Mutating a nanobody against a Verrucomicrobiota transcriptional regulator

The starting design is a nanobody of 115 residues that sits against a mostly helical surface of a transcriptional regulator from Verrucomicrobiota. Both chains are numbered sequentially, without an antibody numbering scheme. All structures and effects described here come from comparing computer predictions, and none is measured.

Target: MALTRDYKETVVARIQRDPKFARLFYAGAIEMLLEGDTAGGLSRLRDLVHAEITFKELARQTGLGEKTLHRMLHRKGNPTARNLGLIVKRIGEDLGITPRVEVGAAR

Starting design: EVQLVESGGGLVQAGESLRLSCAASGSLYNPHIWGWYRQPPGKQREGVAAITIDDTTNYAESVKGRFAISKANAKNTVYLQMNSLRPEDTAVYYCKVEKHENQYWGQGTQVTVSS

In silico complex, binder last:
């Protein structure tokens, strides 16, 4: 009988196993942020950091504190634009992709 | 392209220790898994140890307690500390790195343990 797993642990494993899912998950995080769903976007970025970089390594790379990075990416976090941009960029570099933005008519 | 270079192999007597290193060149970022494999003379290649991006380790039963895998992210390098070496540990040791669909192998380094 299989034990029930934490949703976050399952998503992290899927990001690691499935590069197409990882790229879509990243794009989704950016879309959520741009649509004003800050909690959803930050939560996805947190899962991507866990799967693709780790908070320990991100802290080393950026010079930011590990606890500070956890607070930034908490669902109620409010990272600066500079730090949010840096984190998004580091994840994209790890995945080997760069986001491109297209605009369309508002509804 | 990513290239892996193993070092630290050699000839030692039973009971002695060796430390293998595997450095990745190029722009390899945050591998999901580093692994050590070995191919004993006349046998198939077998897994020895692995370490994940979150520092979770796994070992083959035959080396558990004697070998320790570790990594240094800043140097893009994985290590295998091999203690209490036995003649049956004689093999060519290979480094492997995995990130998503990509797998990279080193050229191998010879480890020979004499009686």

The binder's His32 (CDR1), Lys99 and His100 (both CDR3) all hydrogen-bond to target Glu52, and Lys99 forms salt bridges with target Glu52 and Asp94. Both histidines rest against target Gln16, while binder His100 and Glu101 meet target Pro19. Binder Asn30 lies against target Ile53 and hydrogen-bonds to Asp94. The binder's own Ile53, in CDR2, covers target residues 52 to 54, and its framework Asn73 hydrogen-bonds to target Glu57.

The first mutant carries His32Tyr. Following this mutation, the complex is predicted to be far less stable. The histidine touches target Gln16 and hydrogen-bonds to Glu52, whereas the mutant has no reliable placement on the target. Tyrosine's longer reach probably puts its hydroxyl in the wrong place for that bond. The starting design remains the running best.

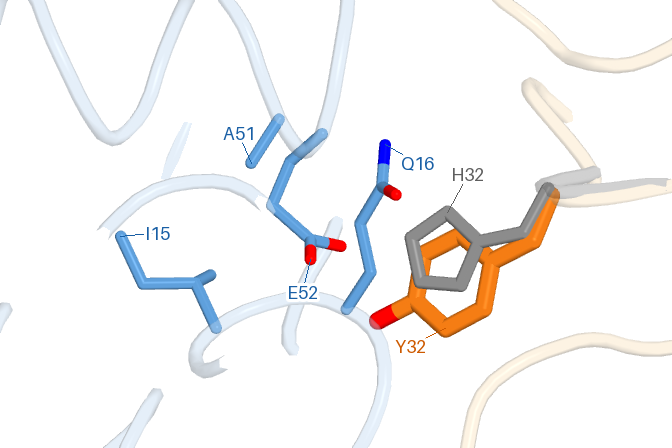
His32Tyr is overlaid on the earlier pose near target Gln16 and Glu52, with the old side chain gray, the new one orange and target residues blue. Throughout, dashed lines are the polar contacts of just the one model drawn; the text goes by what most predictions agree on, which may be fewer bonds.

When introduced into this binder, Thr56Asp/His100Tyr/Asn102Ser is predicted to impair binding severely. No dependable pose emerges. Binder Thr56 and Asn102 have no lasting target contacts, so suspicion falls on losing His100, which meets target Gln16, Pro19 and Glu52, although its effect is not isolated.

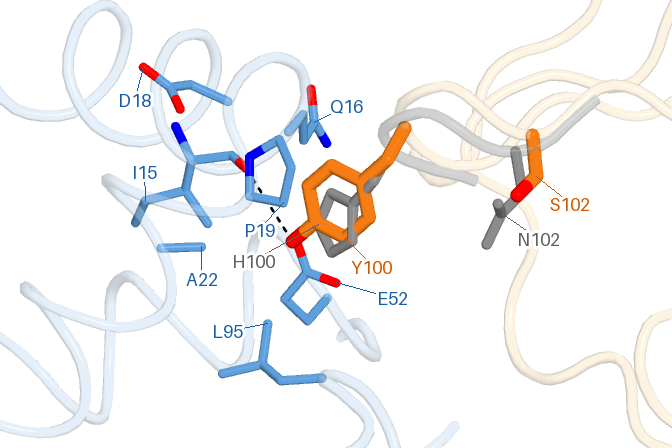
His100Tyr and Asn102Ser are shown with target Gln16, Pro19 and Glu52.

Modeling suggests that, upon Tyr29Asn/Lys99Tyr, the binder loses much of its affinity. Its position becomes uncertain. Binder Tyr29 only grazes target Glu93 and Asp94, but Lys99 supplies a positive charge between two target carboxylates. Neutral tyrosine cannot replace those salt bridges, which may explain the loss.

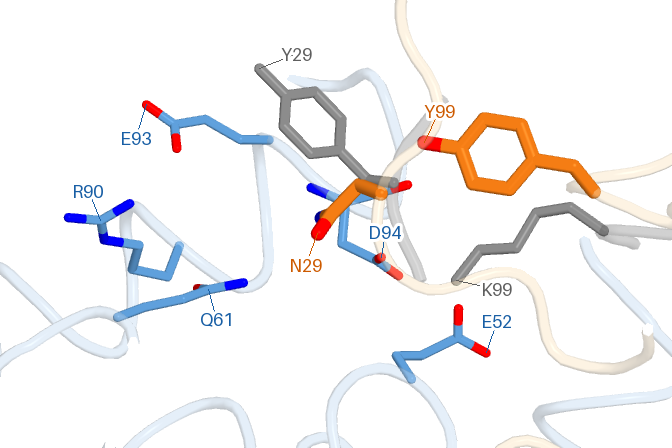
Tyr29Asn/Lys99Tyr is overlaid on the earlier pose near target Glu52, Glu93 and Asp94.

Following His32Ile/His100Tyr, the modeled complex is much less stable, with no well-defined arrangement. Both histidines that bond to target Glu52 are removed together. Isoleucine's side chain cannot hydrogen-bond, and tyrosine offers a donor with different geometry.

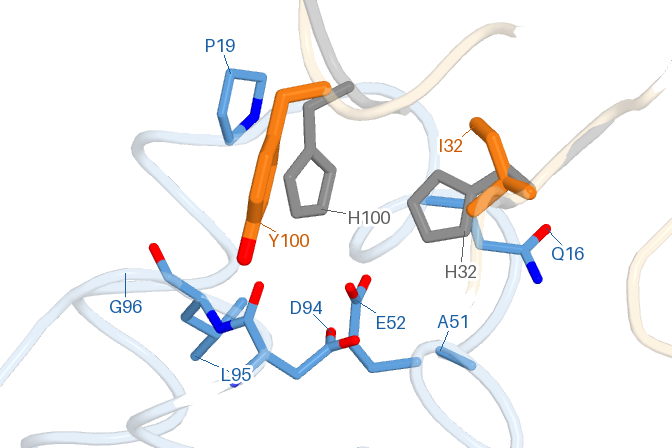
His32Ile/His100Tyr is overlaid on the earlier pose near target Gln16, Pro19 and Glu52.

Introducing His32Tyr/Asp55Ser sharply impairs predicted binding. Again the binder finds no settled position. Its Asp55, in CDR2, only brushes target Lys56, and His32Tyr alone is already enough for a loss of this kind. The starting design is still the running best.

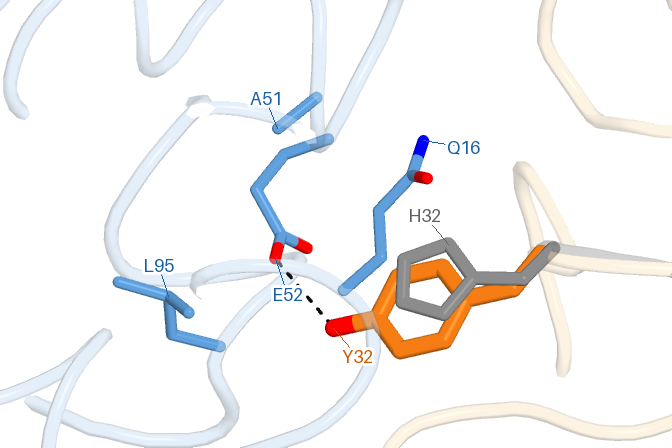
His32Tyr is shown with target Gln16, Ala51 and Glu52.

Modeling suggests that, upon Glu98Ser, the binder gains affinity. Neither side chain at this CDR3 position holds a steady contact with the target, so contacts do not explain the gain. Removing a negative charge beside binder Lys99 might ease the approach to an acidic surface. This mutant becomes the running best.

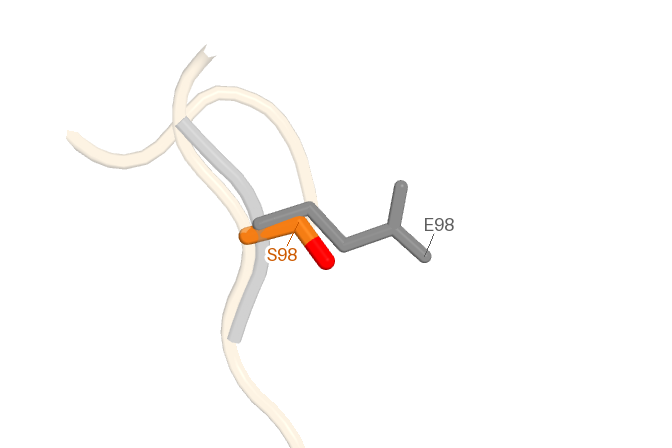
Glu98Ser is shown, with no target residue close enough to be drawn.

Following Tyr29Phe/Asn30Val, the complex is predicted to be more stable. Binder Phe29 settles against target Asp94, which the tyrosine only skimmed. Val30 keeps the contact with target Ile53 and hydrogen-bonds to Asp94 through its backbone, and a nonpolar side chain plausibly suits that isoleucine better than an amide does.

Elsewhere, binder His32 gains a hydrogen bond to the backbone of target Ala51, and Lys99 lies closer against Glu52. Binder Asn73 loses target Glu57, and His100 loses a bond that the running best makes to the backbone of target Ile15. The mutations share the credit, and both are carried forward.

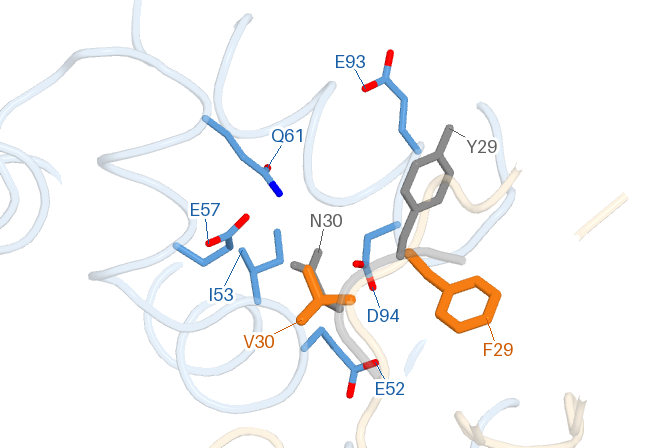
Tyr29Phe/Asn30Val is shown with target Ile53, Glu93 and Asp94.

When introduced into the running best, Asn58Thr/Ser98Gln/Glu101Thr improves predicted binding. Binder positions 58 and 98 make no lasting target contact before or after. Glu101 lies against target Pro19 and by this stage forms a salt bridge with Arg23, whereas Thr101 only grazes Arg17 and Pro19. Lys99 also loses its closer packing with target Glu52.

In exchange, the backbone of binder Leu28 bonds to target Arg90, Asn73 returns to target Glu57, and His100 regains the Ile15 bond. A small shift across the interface may outweigh the lost salt bridge, but no single mutation can be credited. All three enter the running best.

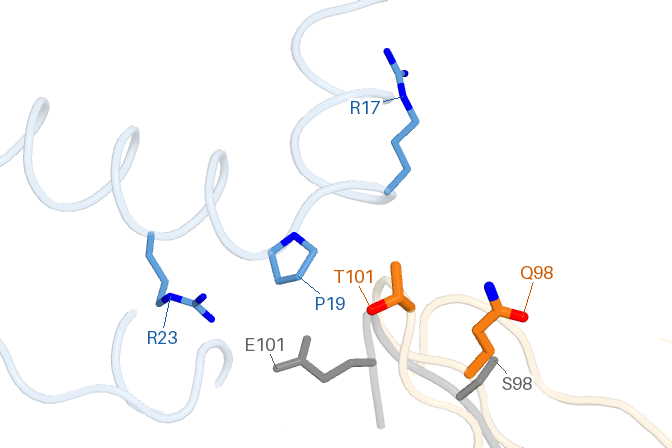
Ser98Gln and Glu101Thr are shown with target Arg17, Pro19 and Arg23.

Modeling suggests that, upon Val30Arg/Thr101Leu, affinity falls steeply. The mutant cannot be placed reliably. Despite the acidic residues nearby, arginine may be too long for the space binder Val30 fills against target Ile53. Leucine replaces a threonine with only light contacts, and its share in the loss is unknown.

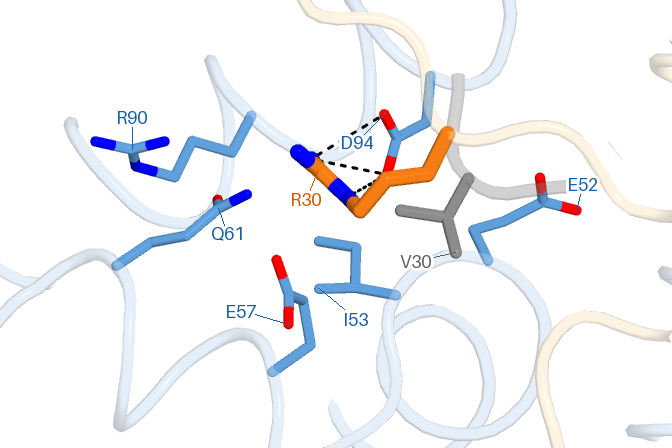
Val30Arg is shown with target Ile53, Glu57 and Asp94.

Following His32Thr, the computed complex is far less stable. Threonine still touches target Gln16, but the hydrogen bonds to Ala51 and Glu52 disappear, as does the bond from binder His100 to target Ile15. Threonine is probably too short to bridge these partners. Together with the tyrosine result, this suggests that the site needs histidine's particular reach and shape.

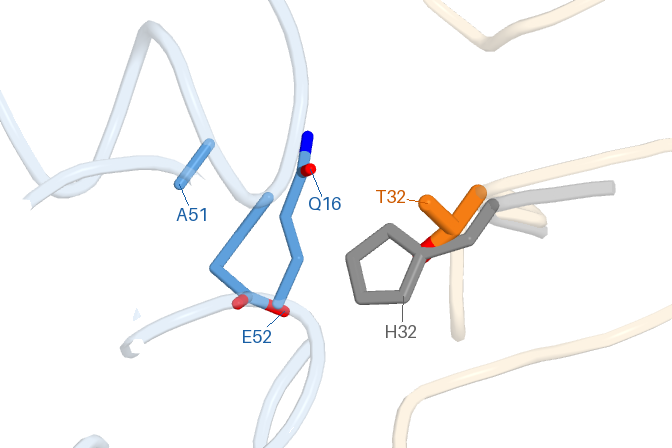
His32Thr is shown with target Gln16, Ala51 and Glu52.

Introducing Leu28Tyr/Val30Gly greatly impairs predicted binding. Binder Leu28 contacts target Arg90 and Glu93, but the tyrosine lies against Glu57 instead. Glycine gives up the contact with target Ile53 and the backbone bond to Asp94. Binder Phe29 also leaves Asp94, while His32 and Lys99 lose their bonds to the target backbone, suggesting that CDR1 has slipped out of place.

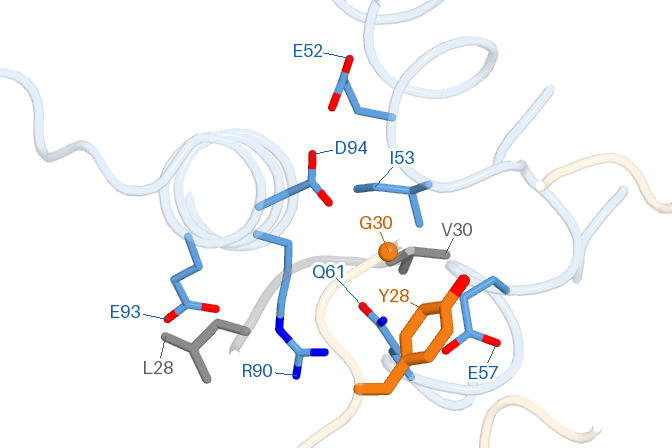
Leu28Tyr/Val30Gly is shown with target Ile53, Glu57, Arg90 and Asp94.

Modeling suggests that, upon Phe29Arg/His100Trp, the binder loses a great deal of affinity. No trustworthy pose remains. Arginine replaces the ring lying on target Asp94, and tryptophan may be too bulky for the niche that binder His100 occupies among target Ile15, Gln16, Pro19 and Glu52. Either change could be responsible.

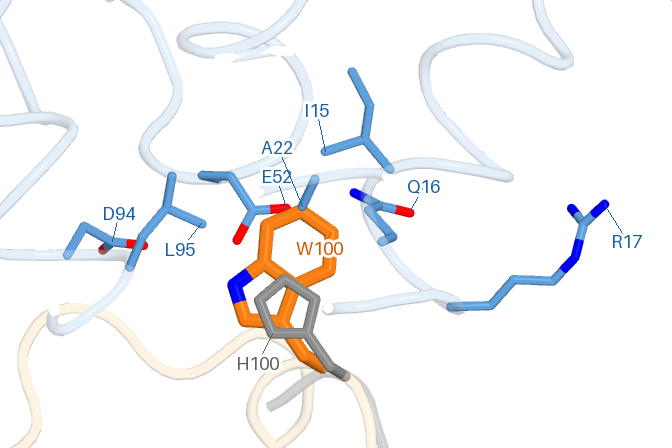
His100Trp is overlaid on the earlier pose near target Ile15, Gln16 and Glu52.

Following Val30Leu/Lys99Pro, the complex is expected to be much less stable, and its geometry is unresolved. Proline removes the salt bridges to target Glu52 and Asp94 and constrains the CDR3 backbone. That could be enough for the loss, so the mutant says little about leucine against target Ile53.

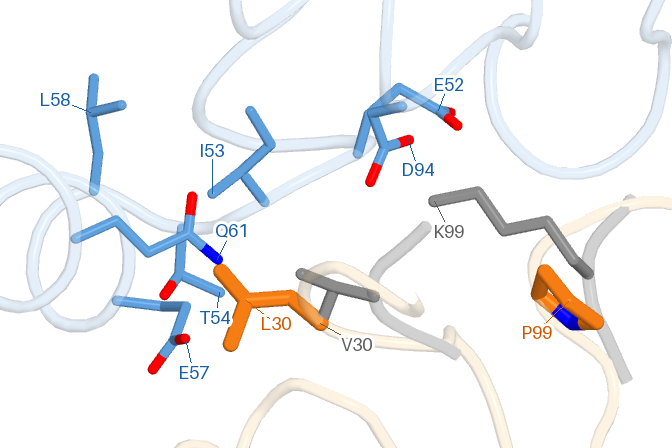
Val30Leu/Lys99Pro is overlaid on the earlier pose near target Glu52, Ile53 and Asp94.

When introduced into the running best, Phe29Tyr/Val30Asn/Thr101Gly strongly impairs predicted binding. Tyr29 only skims target Asp94, Asn30 bonds to it but leaves target Ile53, and Gly101 brushes target Gln16 and Arg17. Binder Asp55 gains a salt bridge with target Lys56, but Leu28, His32 and Ala74 lose their links to target Arg90, Ala51 and Arg60, respectively. The result agrees with the earlier preference for phenylalanine and valine, though glycine may contribute.

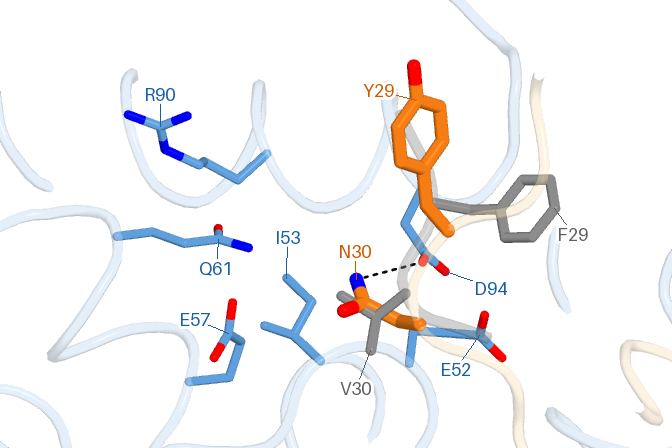
Phe29Tyr and Val30Asn are shown with target Ile53, Arg90 and Asp94.

Modeling suggests that, upon Asp54His, the binder retains about the same affinity. The CDR2 aspartate just reaches target Thr54, whereas histidine lies against target His50 and hydrogen-bonds to its backbone. The added contacts bring no clear benefit, and the running best keeps Asp54.

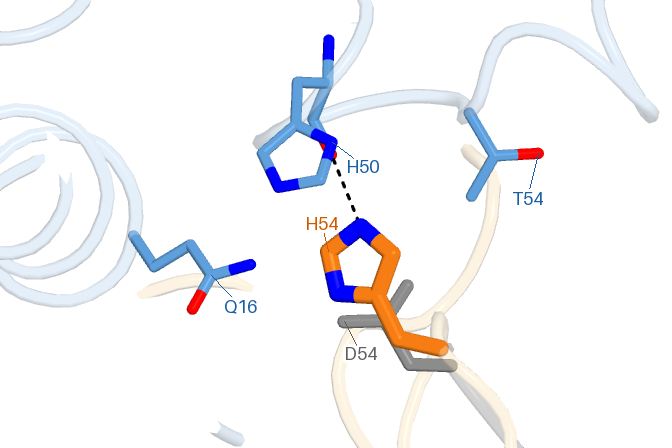
Asp54His is shown with target Gln16, His50 and Thr54.

Following Ile53Gln/Lys99Arg/His100Tyr, the complex is predicted to be far less stable. The binder has no dependable placement after three of its contacts with target Glu52 change at once. Glutamine makes a nonpolar contact polar, arginine keeps the charge but alters its shape, and tyrosine lengthens the aromatic side chain. Their effects cannot be separated.

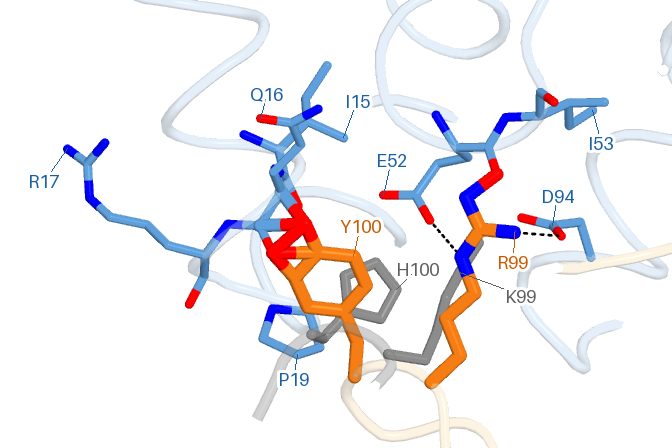
Lys99Arg and His100Tyr are overlaid or modeled near target Gln16, Glu52 and Asp94.

The best design overall is therefore Tyr29Phe/Asn30Val/Asn58Thr/Glu98Gln/Glu101Thr, which has a confidently modeled interface and is predicted to bind far better than the starting design.

Final design: EVQLVESGGGLVQAGESLRLSCAASGSLFVPHIWGWYRQPPGKQREGVAAITIDDTTTYAESVKGRFAISKANAKNTVYLQMNSLRPEDTAVYYCKVQKHTNQYWGQGTQVTVSS

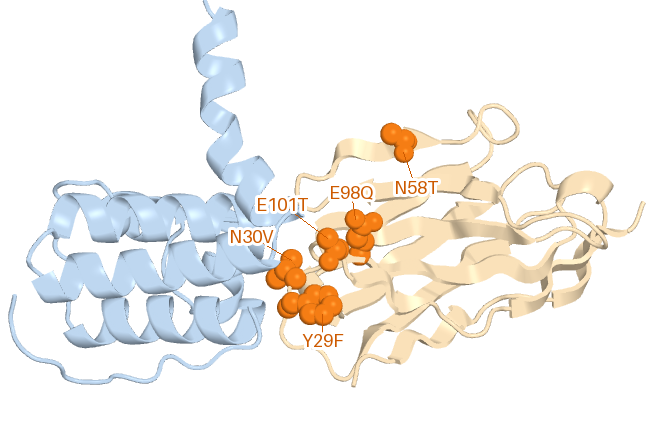
The whole final complex is shown with the target pale blue, the binder pale orange and side chains that differ from the start as orange spheres.

The predictions favor a binder that surrounds target Glu52 with His32, Lys99 and His100, the lysine also pairing with target Asp94. The evidence is most direct for His32, since the other two are changed only in combination. Around this polar center they favor nonpolar side chains: phenylalanine at binder position 29 against target Asp94, and valine at 30 and the retained isoleucine at 53 against target Ile53. Binder Leu28, Asn73 and Ala74 complete the rim, and neutral residues at 98 and 101 accompany the predicted gains.

The changes to avoid are larger rings in place of either histidine, short or nonpolar residues at 32, loss of the lysine and, less certainly, arginine or glycine at 30. An extra contact at the edge, as at binder position 54, need not improve predicted binding.